# Reading an antibody's interface with a FeoA-like domain

The starting design is an antibody Fv that meets a FeoA-like domain-containing protein from Candidatus Margulisiibacteriota with both chains. All structures here are modelled, and every effect on binding is a prediction drawn from them.

Target: MFPLVMLNVGELAQVSEVFYRQTGDDVYLERLESMGIRSGREISVVTNNRNGPLVVLVGNSRIALARNIAKKIMVRRI

Starting design: VH: QVHLEESGGGLVKPGGSLRLSCVASGFTLDDYFMSWIRQAPGKGLEWLSYILGFGAFTSNADSMKGRFTISRDNARSSLYLQVHSLRVEDTAVYYCARLDQGDTNSGYFFLHWGQGTLVTVSS VL: QSALTQPPSASGTPGQRVTISCSGSSSNIGYNYVHWYQQLPGTAPKLLIYSNNKRPSGVPDRFSGSRSGTSASLAISGLRSEDEADYYCAAQGRDTVNWVFGTGTKVTVL

Predicted complex (target, then binder):
């Protein structure tokens, strides 16, 4: 398990944990889940640049994540 | 200007404990992964651990074997390494470092280092 | 996690080209970027090369890096006395994303 923001571009991983539950932030958890980002889902990184959002692919959808949110998502490589 | 300053090193007997500190300035500590790296006299660099900006996730080298605990206090702009049950082989200079990225798909690297604090474990 | 393998030493005369190898595995160098650090005597390490072959601001272009397969190389062209230092490669592992450093190479300028 490691932070999603450390996944290299083009690598496939599975969402392992989202730390929003530890902060009690159920609104952001619901938003992530509505976009398809939840435990067990496959995810890959499209762009990972220092000065921009982390862009990920979940299913056929590209999702731009603010980096402060993306840092709370943990993955494992498949 | 990014600056990292370690402290808390010194002479300690085997079995002793120390708390190493790293005070950060010139950036918001919360935004960065931080790491500890050590170097025994005349030896190479050994990565010890990194910690996520809000402290919920840490990853540690096997060599720490539960004797070392990394932590951070973002309000004080400080990173800590608590070391317990010290052994002679833990004698080293201990560096704190900030993990950085380049502008495009670069991986992570240690761009900013402190000057280190020496821990000497001796009878 | 085993350290990346480097030769313990390398040497040259001023103006020569020196190369330093760094050997790893498919789970680190074969997968991830390689970075290089220079450590002058009595000082903290300094980033010299990142992302296999990129130089941070202030590093002269006589330093260059490459990666091929599970190995990486640092080259110093036009060797100077101030290049006498220890040099370390580093990479993250694939599965744990933990860092591993090379064993280090002492460069001596004759």
């Amino acid at each position: 398990m490691f932070p999603l923001v450390m996944l290299n571009v083009g690598e496939l991983a599975q969402v392992s944990e989202v730390f929003y539950r530890q902060t009690g932030d159920d609104v952001y958890l619901e938003r992530l889940e509505s976009m398809g980002i939840r435990s067990g889902r496959e995810i890959s990184v499209v762009t990972n640049n220092r000065n921009g959002p982390l862009v990920v692919l979940v299913g056929n959808s590209r999702i731009a994540l603010a980096r402060n949110i993306a840092k709370k998502i943990m993955v494992r490589r498949i | 200007q990014v600056h990292l300053e370690e402290s808390g090193g010194g002479l300690v007997k085997p079995g002793g404990s120390l708390r190493l500190s790293c005070v950060a300035s010139g950036f918001t500590l919360d935004d960065y992964f931080m790491s500890w790296i050590r170097q025994a006299p005349g030896k190479g660099l050994e990565w010890l651990s990194y910690i996520l900006g809000f402290g919920a996730f840490t990853s540690n080298a096997d060599s720490m074997k539960g004797r070392f605990t990394i932590s951070r206090d973002n309000a004080r702009s400080s990173l800590y390494l608590q070391v317990h049950s010290l052994r002679v082989e833990d004698t080293a200079v201990y560096y704190c470092a900030r993990l950085d990225q380049g502008d495009t798909n670069s991986g992570y690297f240690f761009l900013h280092w402190g000057q280190g604090t020496l821990v000497t474990v001796s009878s | 996690q085993s350290a990346l393998t480097q030769p313990p030493s390398a040497s040259g005369t001023p103006g020569q080209r020196v190369t330093i190898s760094c050997s790893g595995s498919s789970s680190n160098i074969g997968y991830n970027y390689v970075h290089w650090y220079q450590q002058l005597p009595g000082t903290a390490p300094k980033l010299l090369i990142y992302s296999n072959n990129k130089r941070p601001s202030g590093v002269p272009d006589r330093f260059s890096g490459s990666r091929s397969g599970t190995s990486a190389s640092l080259a110093i062209s036009g060797l100077r006395s101030e290049d006498e230092a220890d040099y370390y490669c580093a990479a993250q592992g694939r599965d744990t994303v933990n860092w591993v450093f090379g064993t280090g190479t002492k460069v001596t300028v004759l």

Numbering runs sequentially along each chain. Residues marked VH or VL are the binder's, and all others are the target's.

VH F33, VH Y50, VH Y108 and VL V97 gather around M6 and its nonpolar neighbours. CDR-H2 covers F19 and M74, CDR-H3 makes polar contacts with N48, R50 and R67, and VL reaches N8, E11 and R77. Each step is compared with the baseline, the best design so far.

## CDR-H3 and the N48 loop

Is VH N105->S expected to hurt or help binding? Neither, so the baseline stays. Asparagine rests against V9 and shares a backbone hydrogen bond with N48, while serine only grazes N48. A new bond from VH S106 to N8 may compensate.

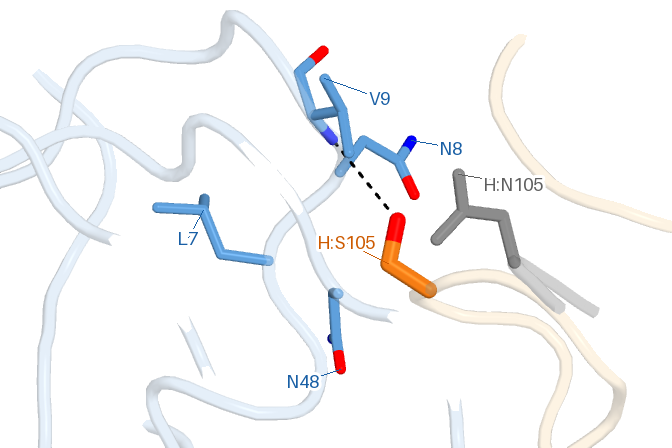
VH N105->S near N8, V9 and N48, with the old side chain gray, the new one orange and target residues blue. These views use one predicted model apiece and draw its polar contacts as dashes; the text counts only contacts that most of the models share.

Does VH N105->K make the modelled association less stable? Yes, and it is dropped. Lysine cannot be placed reliably, so its contacts are unknown. Since serine is tolerated, length or positive charge may be the problem.

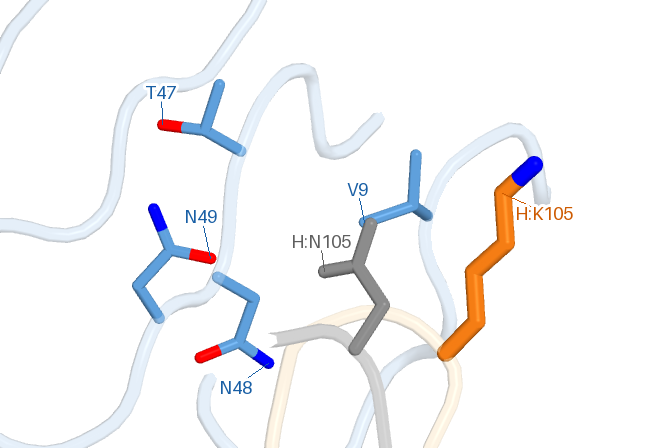
VH N105->K beside V9, N48 and N49.

Is the VH T104->R variant predicted to bind more strongly? No, it appears comparable and is set aside. Both side chains merely brush N48 and N49, suggesting that little depends on this one.

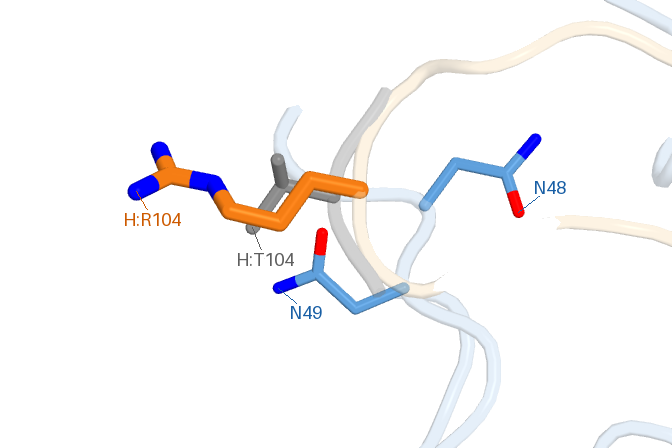
VH T104->R beside N48 and N49.

## CDR-L3 and the VH loops opposite it

Does VL Q92->R reduce predicted affinity? No, affinity seems to increase, and this becomes the baseline. Glutamine hardly reaches M6, but the longer arginine lies against F2 and M6 and hydrogen-bonds to the M6 backbone. That reach probably outweighs the nearby positive charge of R77.

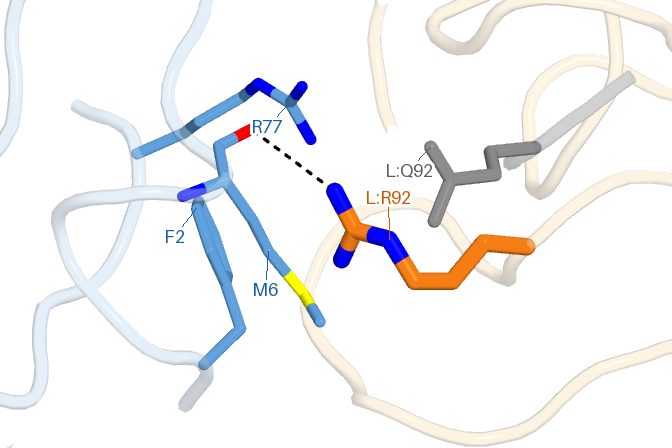
VL Q92->R with F2, M6 and R77.

Does VH F33->D/F54->Y/G55->D hurt or help in the model? It helps, and all three changes carry forward. VH D33 trades packing on P3, V5, M6 and K71 for a salt bridge to K71. The ring at VH 54 moves from F19 and K72 to N68 and K71, and VH D55 adds only glancing contact. Acids plausibly suit this lysine-bearing helix, though no single change can take the credit.

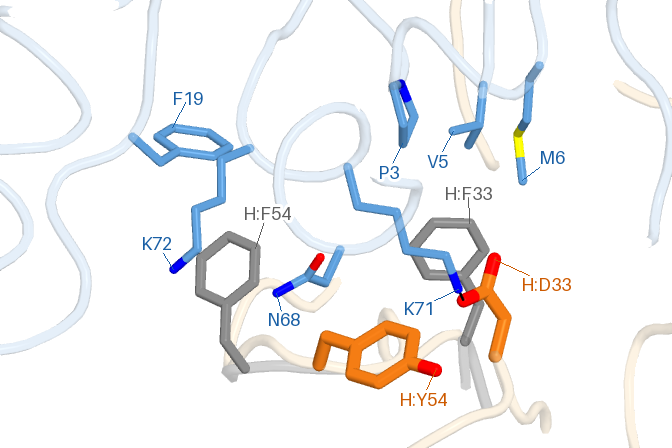
VH F33->D and VH F54->Y among P3, M6, F19, N68, K71 and K72.

Is association expected to be less stable with VL T96->I? Yes, so threonine stays. Both residues only skim M1 and F2, so the extra hydrophobic surface finds little to cover. The cost may be indirect, as VL N32 and VL D95 lose hydrogen bonds to R77.

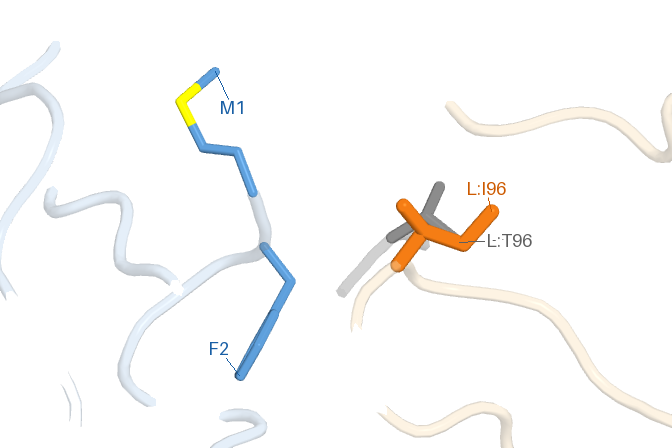
VL T96->I beside M1 and F2.

Is the VH L52->Q/Y54->L/F57->Y variant predicted to bind more strongly? No, it looks comparable, and the baseline holds. VH Q52 exchanges packing on P3 and K71 for a bond to the K71 backbone. VH L54 keeps N68, loses K71 and bonds to R21 through its own backbone. VH Y57 covers F19 and M74 as phenylalanine does, so the trades may simply balance.

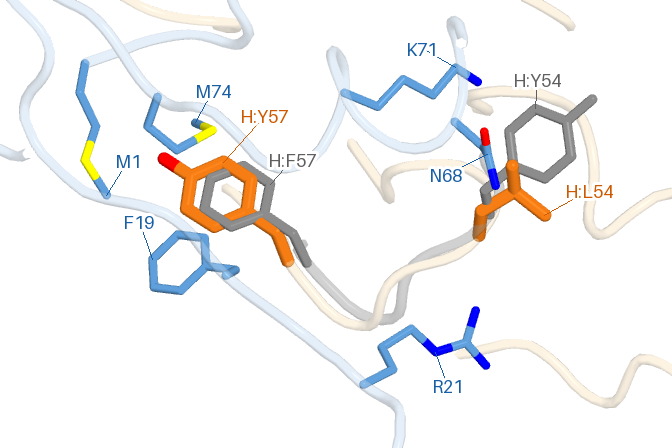
VH F57->Y and VH Y54->L with F19, R21, N68, K71 and M74.

Does VH T104->R with VL R94->D/T96->M reduce predicted affinity? Yes, sharply, and the set is discarded. None of the new residues has a trustworthy placement. VH T104->R is neutral on the earlier baseline, which casts suspicion on the VL pair. Of those, VL R94 has a backbone bond to R77 at stake, while VL T96 makes only faint contact.

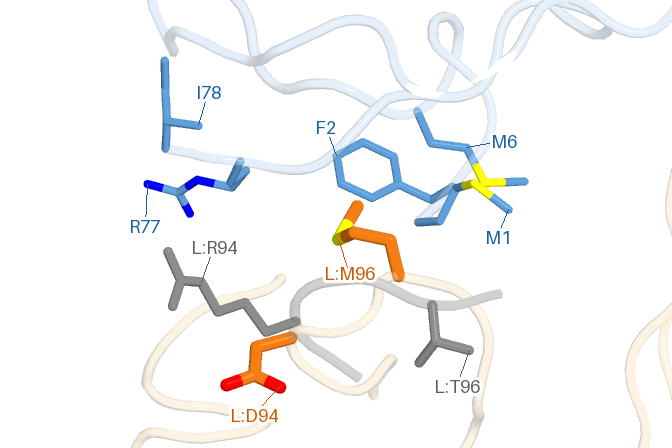
VL T96->M and VL R94->D near M1, F2, R77 and I78.

Is VL G93->D expected to hurt or help? It helps, giving a new baseline. Neither residue keeps contact with the target, so direct contacts do not explain the gain. Aspartate might steady the loop or offset the charge of the flanking VL R92 and VL R94.

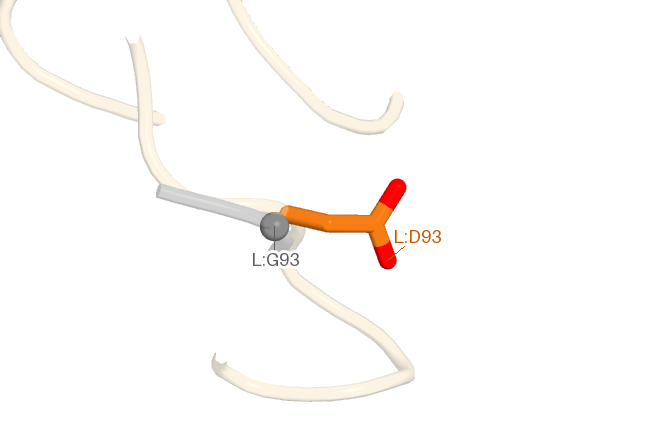
VL G93->D, with no target residue close enough to draw.

## Around M6 and R50

Does VH G102->D with VL K54->N/W99->T make the modelled association less stable? Yes, and the baseline stands. Aspartate loses glycine's backbone bond to R50 and forms no salt bridge in return. VL 54 stays clear of the target, and threonine cannot reach M6 as tryptophan does. Either lost contact could matter.

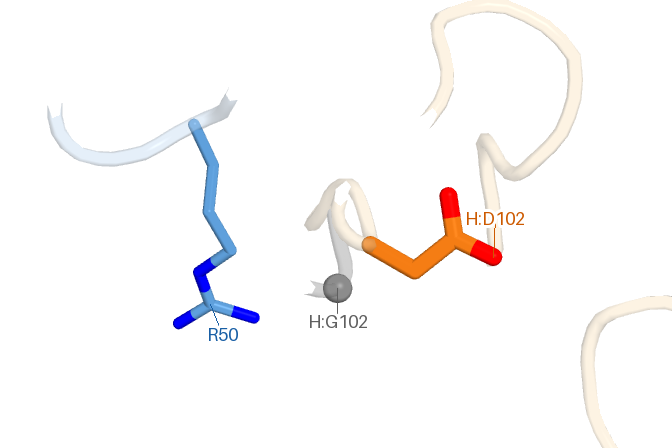
VH G102->D beside R50.

Is the VL K54->N variant predicted to bind more strongly? No, it appears comparable and is not kept. This CDR-L2 position has no steady contact either way, making it an unlikely cause of the previous decline.

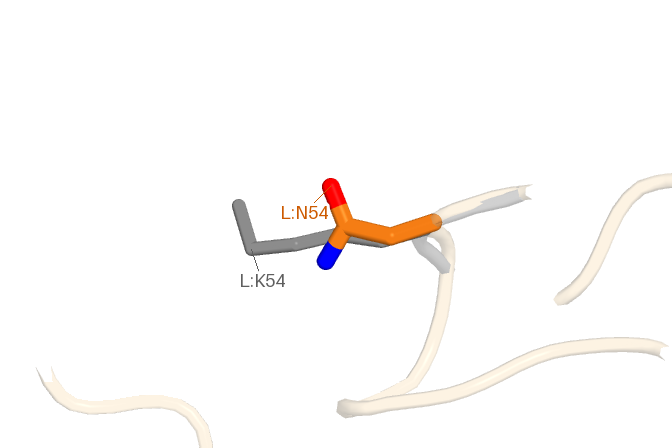
VL K54->N, with no target residue within drawing range.

Does VH L52->D/G102->D with VL K54->N reduce predicted affinity? No, it seems steady, and the baseline remains. VH D52 gives up packing on P3 and K71, VH D102 loses the R50 bond, and VL N54 stays remote. VH D103 picks up a backbone bond to R50, perhaps making up the difference.

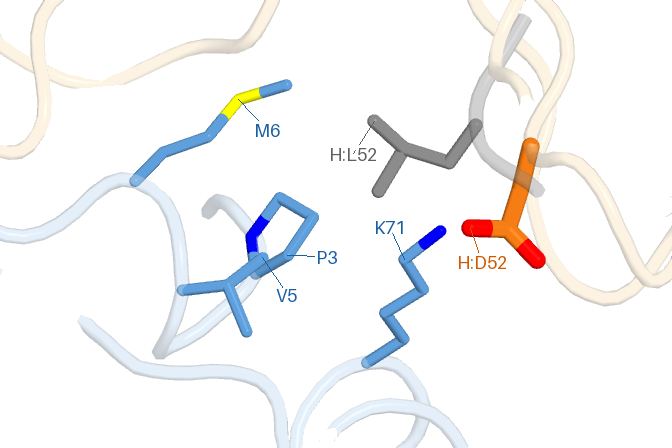
VH L52->D near P3, V5, M6 and K71.

Does VL W99->T alone hurt or help in the model? It hurts, so tryptophan stays in the baseline. The large ring's contact with M6 disappears, as does the salt bridge between VH D103 and R50. In this setting, tryptophan seems to support the wider fit.

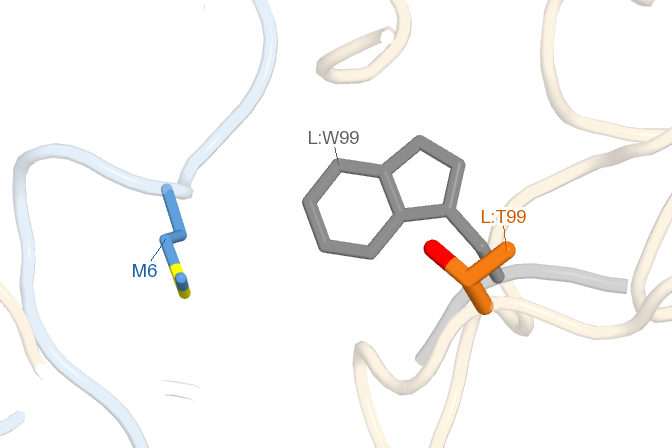
VL W99->T beside M6.

Is association expected to be less stable with VH A56->D/G102->L/N105->Y? Yes, much less, and none is kept. The original residues touch K71, R50 and the V9/N48/N49 patch respectively, while their replacements cannot be positioned with confidence. Crowding at VH 105 would fit the lysine result, but any of the three could be responsible.

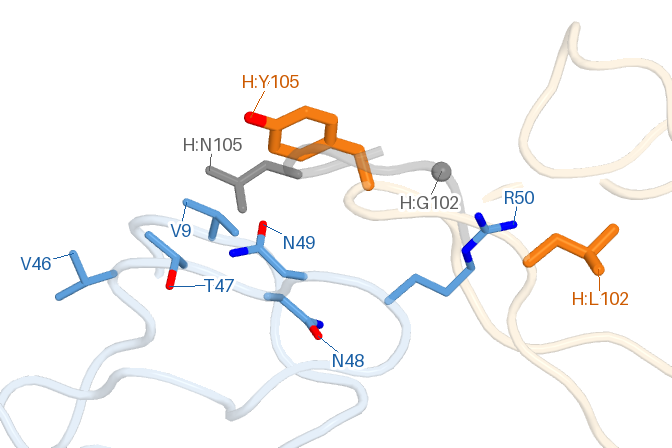
VH N105->Y and VH G102->L near V9, N48, N49 and R50.

Is VH L52->D/G102->D with VL W99->T predicted to bind more strongly? Yes, and it becomes the baseline. The changed positions surrender their packing on P3 and K71, their R50 bond and their M6 contact, but the binder shifts on the target. VH S106 now meets M6, VH F57 gains F19 and VH D103 bonds to the R50 backbone, although VH D33 loses its salt bridge. Because VL W99->T is unfavorable alone, the gain probably belongs to the combination and its new pose.

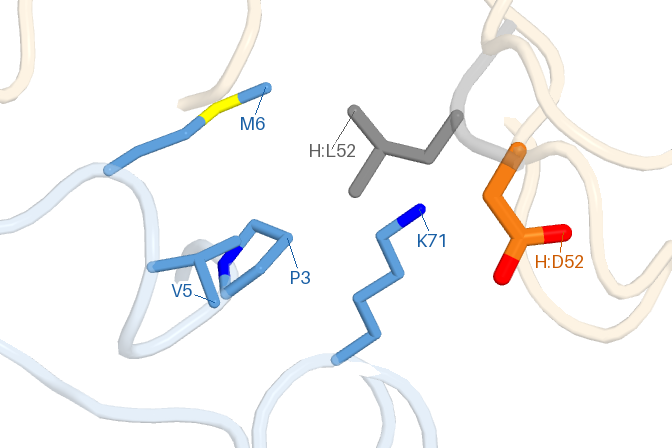
VH L52->D with P3, V5, M6 and K71.

## The CDR-H2 tip and R77

Does VH Y54->F reduce predicted affinity? No, it seems steady, and tyrosine stays. The ring moves from Q22 and K72 to N68, suggesting that the hydroxyl is dispensable and several resting places will do.

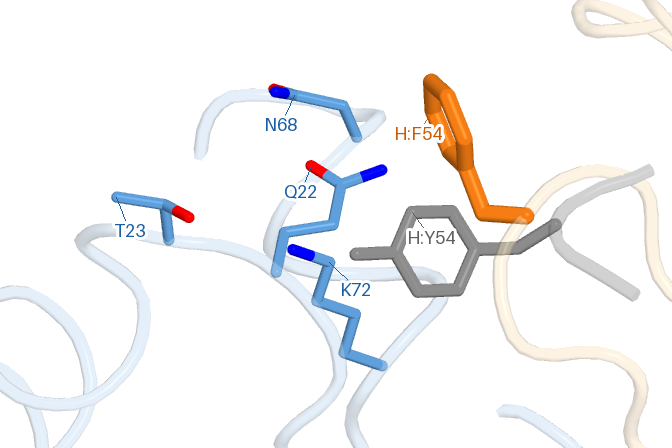
VH Y54->F among Q22, N68 and K72.

Is VL R94->G expected to hurt or help? It hurts greatly and is rejected. Arginine lies against R77, bonds to it through its own backbone and hydrogen-bonds to the I78 backbone. Glycine retains only a trace of contact with R77. Lost packing and a looser loop are likely causes, consistent with the poor result for the set containing VL R94->D.

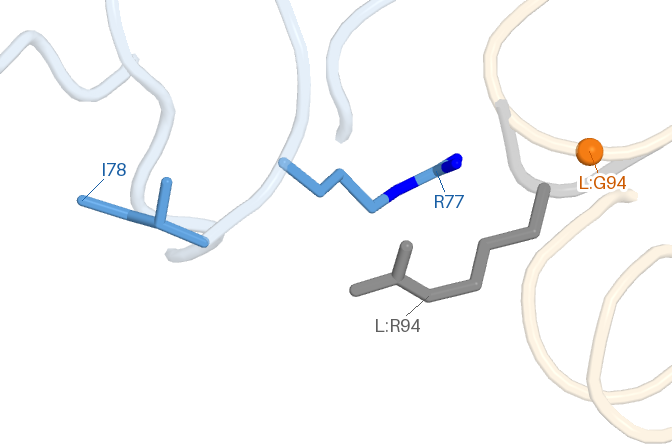
VL R94->G beside R77 and I78.

## What the target asks of a binder

The best design carries VH F33->D/L52->D/F54->Y/G55->D/G102->D and VL Q92->R/G93->D/W99->T. It is predicted to bind far better than the start, with a confidently modelled interface.

Its sequence: VH: QVHLEESGGGLVKPGGSLRLSCVASGFTLDDYDMSWIRQAPGKGLEWLSYIDGYDAFTSNADSMKGRFTISRDNARSSLYLQVHSLRVEDTAVYYCARLDQDDTNSGYFFLHWGQGTLVTVSS VL: QSALTQPPSASGTPGQRVTISCSGSSSNIGYNYVHWYQQLPGTAPKLLIYSNNKRPSGVPDRFSGSRSGTSASLAISGLRSEDEADYYCAARDRDTVNTVFGTGTKVTVL

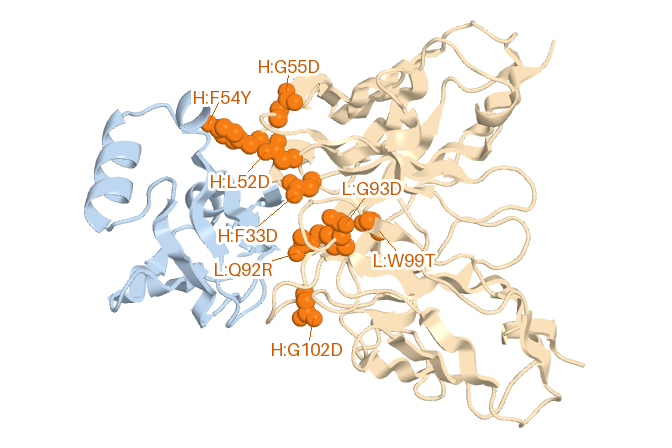
The final complex, with the target pale blue, the binder pale orange and side chains that differ from the start as orange spheres.

The predictions favor covering M6 and its neighbours with aromatic or nonpolar side chains, as VH Y50, VH Y108 and VL V97 do, and keeping a ring at VH 57 over F19 and M74. Around N48, R50 and R67, the favored designs offer polar partners in VH Q101, VH D103 and VH S106, with a compact residue at VH 105. Arginines at VL 92 and VL 94 have the clearest individual support, apparently because packing and bonds to the target's backbone outweigh their closeness to R77. Aspartate at VL 93 is favored without direct contact.

The predictions argue against lysine at VH 105, isoleucine at VL 96, glycine at VL 94, and replacing VL W99 with threonine unless the VH L52->D/G102->D pair accompanies it.